# Minibinder variants against an archaeal tRNA(adenine(34)) deaminase

The binder covers a surface of archaeal tRNA(adenine(34)) deaminase where helices meet loops. Proline, methionine and glycines on the helices form a largely nonpolar patch, and the site also includes several arginines and acidic residues.

Target sequence: MSDPGFDAFDHDAHMRRAFDLAREATERGDEPFGSVLVRDDAVVAAESNRIVTEDDVRRHPELHLAYRACRETSPAERAETVMYTSTEPCPMCAGGMARAGFGRVVYSVGGGEIAEFTGREPSVRSAEILEGITEVVGPVLNDEGRAVHEAFGW

Starting binder, a helical protein of 67 residues: DPELDRILSEDEASYYFVRVARRVARTDEQLWRAMDVFIDAFQQNGGRLPVRTLLELKRAAEEIARQ

Predicted starting complex, target first:
Amino acid sequence: MSDPGFDAFDHDAHMRRAFDLAREATERGDEPFGSVLVRDDAVVAAESNRIVTEDDVRRHPELHLAYRACRETSPAERAETVMYTSTEPCPMCAGGMARAGFGRVVYSVGGGEIAEFTGREPSVRSAEILEGITEVVGPVLNDEGRAVHEAFGW
Amino acid sequence: DPELDRILSEDEASYYFVRVARRVARTDEQLWRAMDVFIDAFQQNGGRLPVRTLLELKRAAEEIARQ
């Protein structure tokens, strides 16, 4: 209903923070995924991918942040929160995010694009899963986001 | 019977289950419980879900929706 002012947030800065987290993941030996949660234009949580290095499927940054947010914040706070993520959430992450109820998720590299790098074609886009729950916006800073995947060298 | 042992990709399994859960759940709580059951199973199986397991998870989602 009310607009929490998301359009006024510094989207580029927050997305670039997500890119930094994605590069940090590759330095550890994980795939290049990074995400931040932002409320009132300030980063309130950040995660880089740790699936491989922690051997834990729940360590997708989007999924992990959604579970942290559900434990640590109220539904009202989550509705005023934007996730910035370097790559569009996969179906499992988007399904978990549906419970969190973030107001918006902003991605750089879309699910269709990631298939060019991974060879894994997504069966569904996150916007379909999150319809009526979380607004999905993207691509943002797409060239920069793609450069992270290009540097990784799938 | 060999079809039941086929391992689905993460995206295939996730997509199927999310569609099932959203179709059968009548409340947000039911959806949350169904998704949590799926995610727990995914972690317990190391991200490798045979069709057999996904059908078991579908039945679990349907049972949750009946509550």

Every structure here is predicted, and every effect comes from a computed assessment of the interface rather than a measurement. Each trial alters the best design so far, beginning with the starting binder.

## Trial 1: D to L at position 11

Binder D11, in the first helix, rests against target P91. With leucine here, predicted affinity falls far below that of the starting design. The variant cannot be placed reliably on the target. Leucine is close to aspartate in size, so the loss of polarity or charge may be responsible.

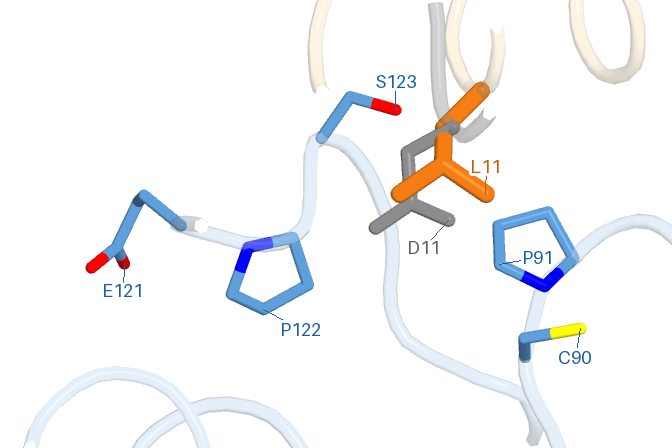
D to L at position 11, laid onto the earlier pose near target P91 and S123, with the old side chain gray, the new one orange and target residues blue. Throughout, dashed lines are the polar contacts of just the one model drawn; a bond that most other predictions lack is treated as absent in the text.

## Trial 2: I to S at position 39

Binder I39, in the second helix, lies against target R58 and M92. The prediction places the serine variant below the best design so far. Its position on the target is uncertain, but small, polar serine probably cannot cover the methionine and the arginine's carbon chain as isoleucine does.

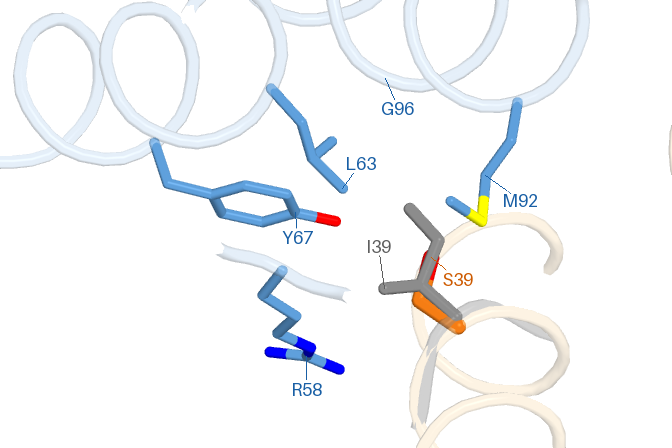
I to S at position 39, overlaid on the earlier pose beside target R58 and M92.

## Trial 3: S to V at position 14

Binder S14 touches target P91 and M92. Valine is expected to make the binder neither tighter nor looser, and serine stays. V14 meets the same residues, while binder D11 loses contact with P91. A small side chain seems to serve here, with or without a hydroxyl.

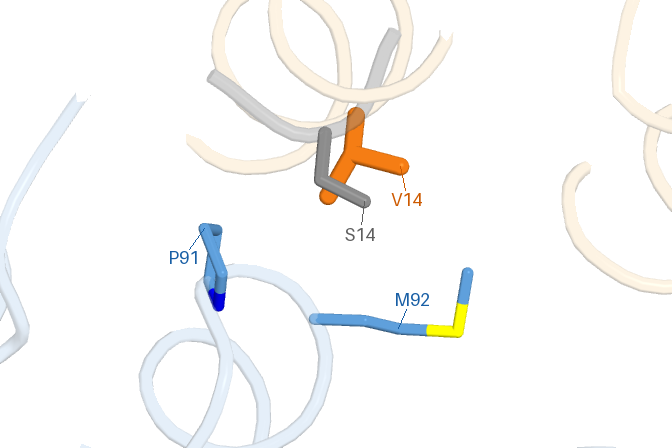
S to V at position 14, with target P91 and M92.

## Trial 4: A to V at position 60

Binder A60, in the third helix, has no consistent target contact. Swapping in valine leaves modelled binding about where it was, so alanine stays. V60 also lacks a steady partner, which likely explains the tolerance. Elsewhere, binder Q43 gains a hydrogen bond to the backbone of target D55, without evident benefit.

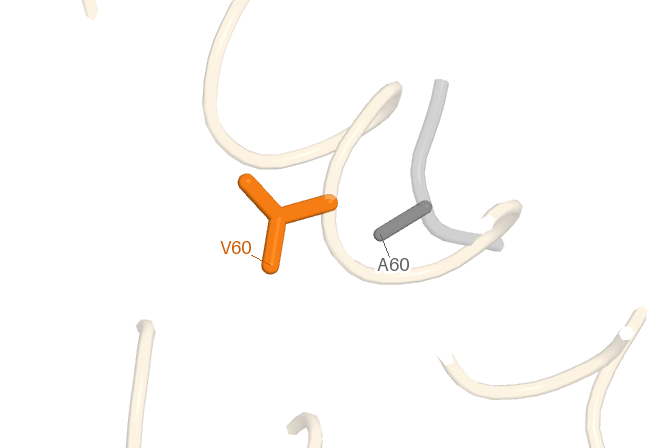
A to V at position 60, with no target residue near enough to draw.

## Trial 5: D to I at position 11

Isoleucine replaces the binder aspartate beside target P91. This form is predicted to grip the target far less tightly. No dependable bound arrangement emerges. Isoleucine branches differently from leucine yet fares similarly, suggesting that the missing carboxylate matters more than shape.

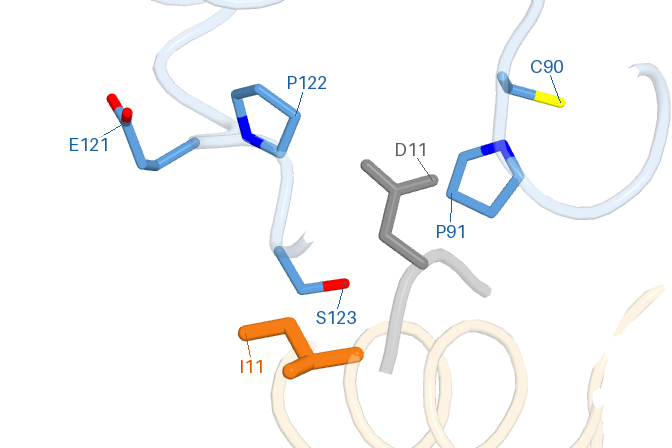
D to I at position 11, overlaid on the earlier pose near target P91 and S123.

## Trial 6: W to Q at position 32 and D to I at position 36

In the binder's second helix, W32 has no steady target partner and D36 only grazes target R58. With both swaps, computed affinity drops sharply. The new contacts are uncertain. Losing an aromatic surface or a negative charge near arginine could each matter, and this trial cannot separate them.

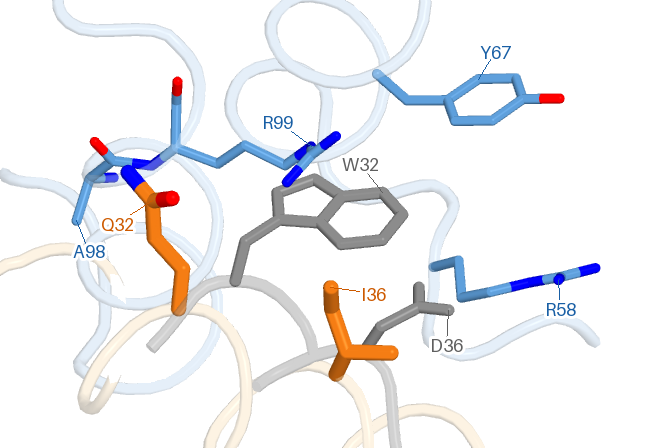
W to Q at position 32 and D to I at position 36, with target R58, Y67, A98 and R99.

## Trial 7: D to Y at position 40

Binder D40 forms a salt bridge with target R58. The tyrosine variant ranks below the best design so far in the prediction. Its placement is unresolved, but neutral tyrosine cannot preserve the charge pair, which is the likely cost.

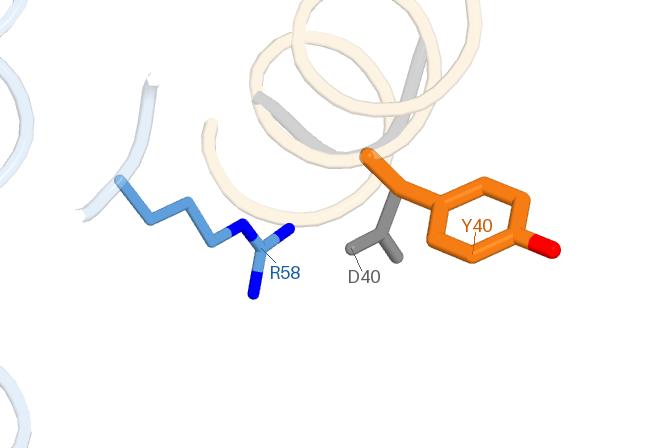
D to Y at position 40, overlaid on the earlier pose beside target R58.

## Trial 8: R to K at position 22 and I to W at position 39

Binder R22 donates a hydrogen bond to the backbone of target I129, and binder I39 contacts target R58 and M92. Together the swaps are expected to make a looser binder. No trustworthy geometry results. Lysine might fall short of the backbone, or tryptophan might crowd its neighbours, but neither swap is tested alone.

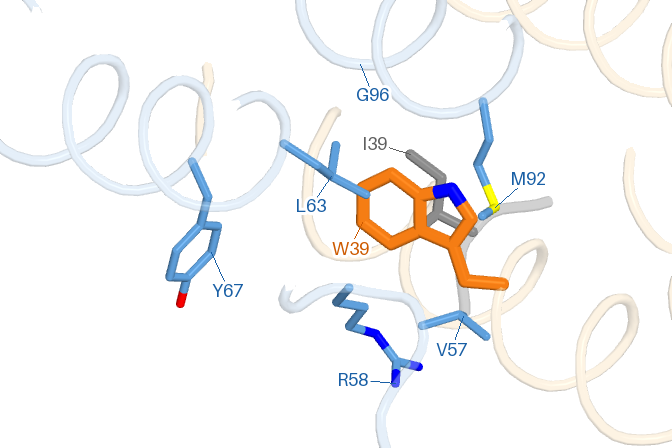
I to W at position 39, with target V57, R58 and M92.

## Trial 9: D to L at position 11 and Y to S at position 15

Binder D11 and Y15 lean on target P91 and V124, respectively. The pair of swaps shifts predicted binding very unfavorably. The variant has no clear placement. Leucine at 11 was already very costly alone, so we learn little about serine at 15.

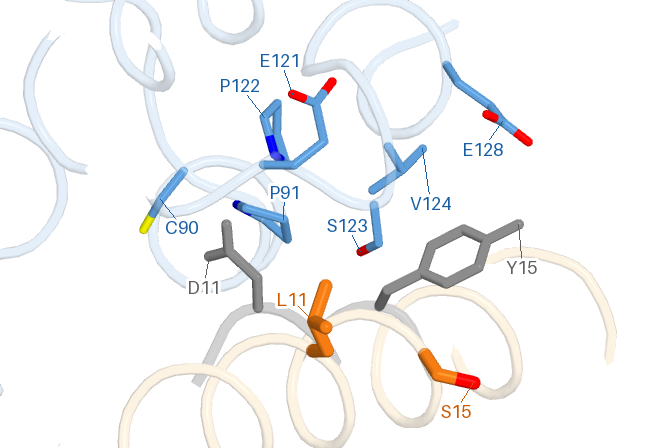
D to L at position 11 and Y to S at position 15, overlaid on the earlier pose near target P91, V124 and E128.

## Trial 10: D to M at position 11

Flexible, unbranched methionine replaces binder D11 next to target P91. This form has a much weaker modelled grip. Its contacts cannot be assigned with confidence, and flexibility apparently does not make up for losing aspartate's polar end.

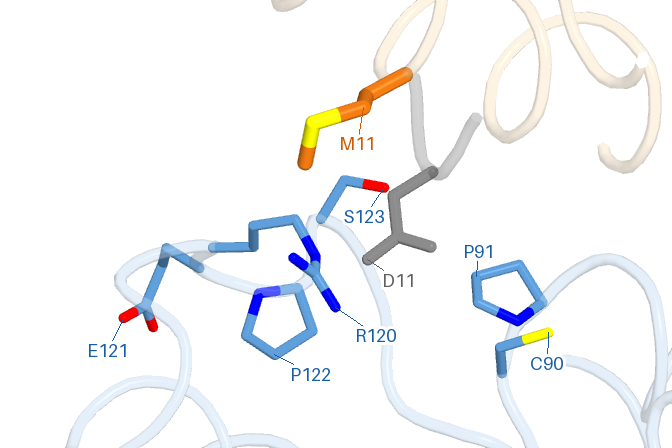
D to M at position 11, overlaid on the earlier pose near target P91 and S123.

## Trial 11: D to W at position 40

Tryptophan replaces binder D40, the salt-bridge partner of target R58. Predicted affinity decreases relative to the best design so far. The bound arrangement is uncertain. Aromatic rings can stack on arginine, but tryptophan, like tyrosine, seems a poor substitute for the charge here.

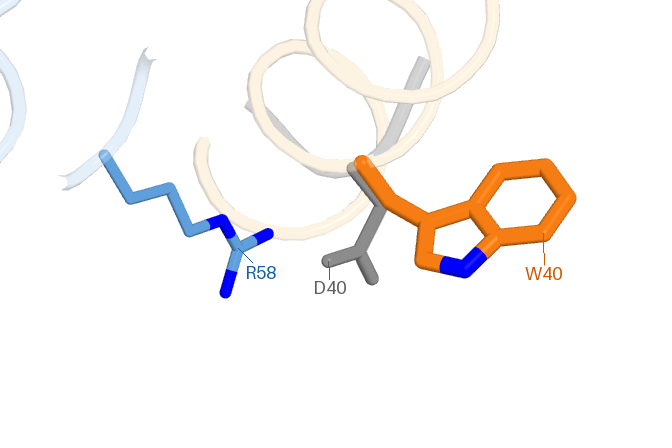
D to W at position 40, overlaid on the earlier pose beside target R58.

## Trial 12: F to L at position 42

Binder F42, in the second helix, presses against target M92. The calculation puts the leucine variant far above the best design so far, and the swap is carried forward. L42 only brushes M92, and binder F38 loses its contact with that methionine. Reduced contact does not explain the gain, though a smaller side chain may let the helix settle more comfortably.

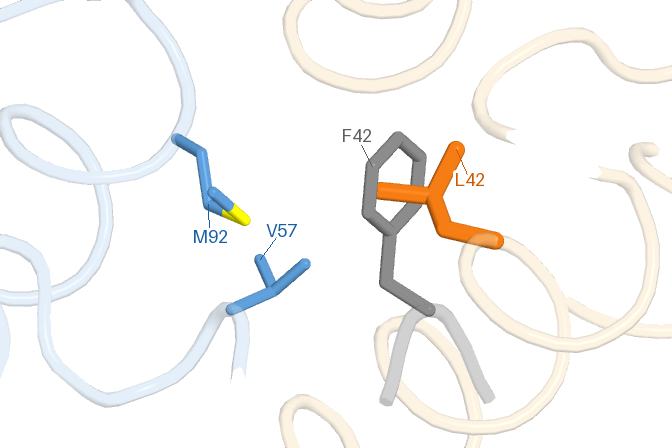
F to L at position 42, with target V57 and M92.

## Trial 13: G to L at position 47

Binder G47 sits in a loop, with no lasting target contact. Leucine is expected to make a much tighter binder, and it joins L42 in the best design so far. L47 lightly touches target V57, while the backbone of binder A25 gains a hydrogen bond to target R99. Leucine restricts a backbone more than glycine does, so it may act indirectly by steadying the loop.

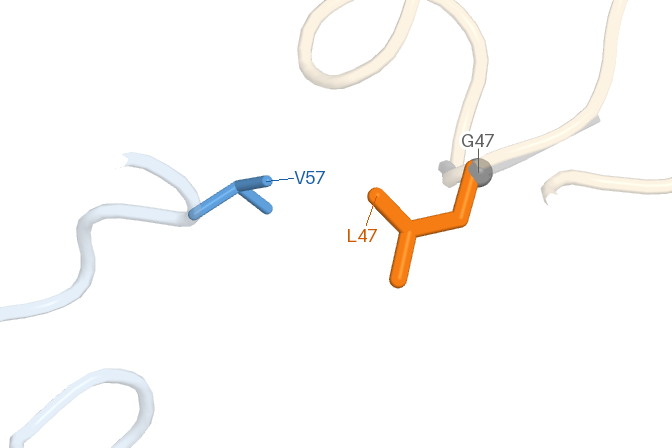
G to L at position 47, with target V57.

## Trial 14: Y to W at position 15

Binder Y15 now lies against target V124, E128 and I129 and forms a hydrogen bond with E128. Tryptophan causes a large unfavorable shift in computed binding. W15 keeps only the V124 contact, and the bond from binder A25 to target R99 disappears. The larger ring, lacking a hydroxyl, probably cannot reproduce tyrosine's fit.

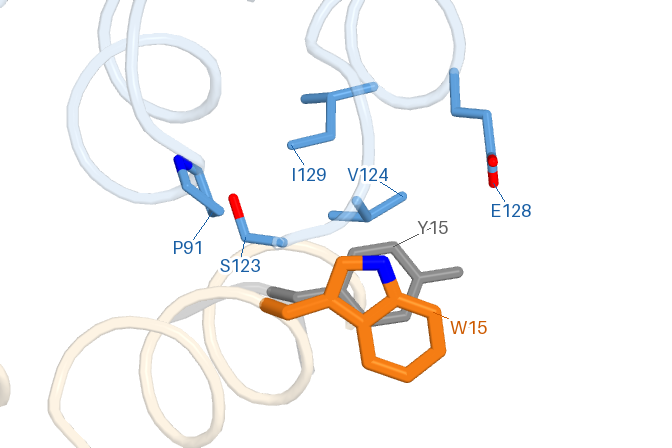
Y to W at position 15, with target V124, E128 and I129.

## Trial 15: D to F at position 11

Binder D11 still sits against target P91. The phenylalanine form is predicted to hold the target far less tightly. It finds no reliable placement, suggesting that a nonpolar side chain is unsuitable here even with L42 and L47 present.

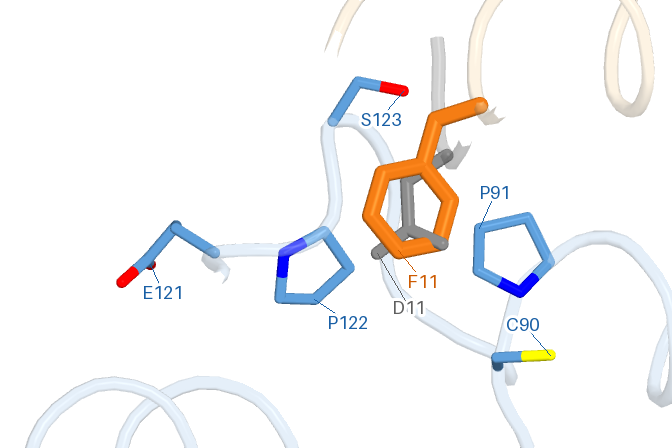
D to F at position 11, with target P91 and S123.

## Trial 16: S to M at position 14 and I to S at position 39

Binder S14 contacts target P91 and M92, while binder I39 now meets target V57, R58 and M92. With both swaps, modelled affinity is greatly reduced. The new contacts are unresolved. Serine at 39 was unfavorable alone in the starting design, and methionine may add crowding, although its share is unknown.

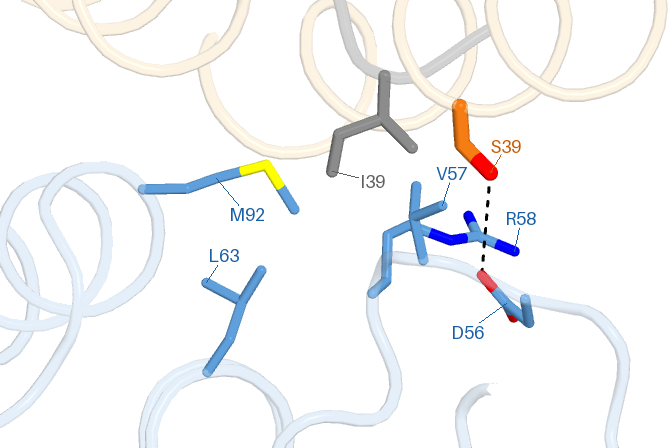
I to S at position 39, with target V57, R58 and M92.

## Trial 17: R to L at position 22 and L to F at position 31

Binder R22 makes a hydrogen bond to the backbone of target I129, and binder L31 touches target R99. The prediction places this variant above the best design so far, and both swaps are kept.

L22 gives up the hydrogen bond and nestles against target A98 and R99, while F31 covers target G95, G96 and R99. Binder Y15 trades its contact with target V124 for packing and a hydrogen bond with R125, and binder R26 loses a backbone hydrogen bond to R99. Glycines leave a helix surface open to a flat ring, and removing a positive charge near R99 may also help, but neither swap can be credited alone.

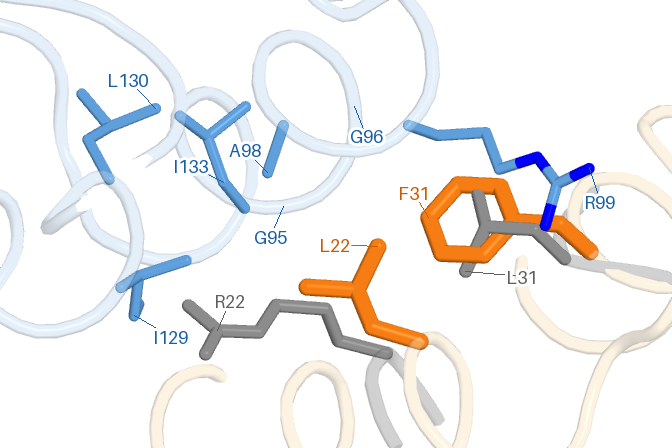
R to L at position 22 and L to F at position 31, with target G95, G96, A98, R99 and I129.

## The resulting design

The best design overall combines R to L at position 22, L to F at position 31, F to L at position 42 and G to L at position 47. Its predicted binding is far better than that of the start, and its interface is modelled with confidence.

Final sequence: DPELDRILSEDEASYYFVRVALRVARTDEQFWRAMDVFIDALQQNGLRLPVRTLLELKRAAEEIARQ

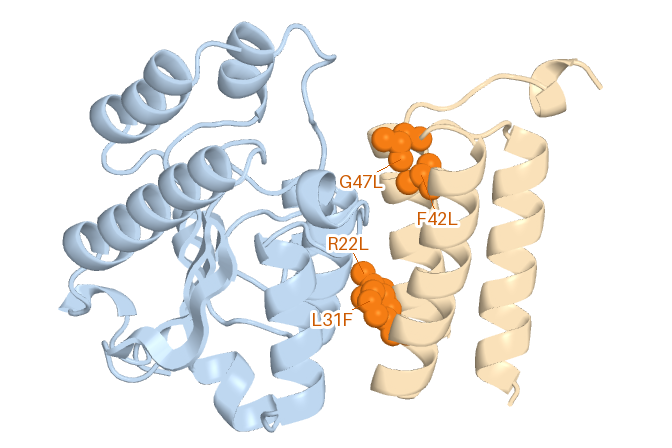
The whole final complex, with the target pale blue, the binder pale orange and side chains that differ from the start as orange spheres.

## What this target wants from a binder

On the binder's first helix, the predictions favor aspartate at 11, which in the final model touches target P91 and forms a hydrogen bond with S123. Serine or valine suits position 14. Tyrosine is preferred to tryptophan at 15, where it makes hydrogen bonds to target R125 and E128.

Nonpolar binder residues V18, L22, F31 and I39 cover the target helix running through M92 and R99. Binder W32, never changed alone, ends up against target L63, A66, Y67, C70 and G96. Acidic side chains meet the target's arginines: binder D36 and D40 pair with R58, and the untested D28 with R78 and R99. Leucines at binder positions 42 and 47 are strongly favored despite little direct contact.

The predictions argue against nonpolar replacements for binder D11, aromatic rings in place of D40 and serine in place of I39. They favor adding nonpolar surface where it fits the target while keeping the acidic side chains that have polar partners.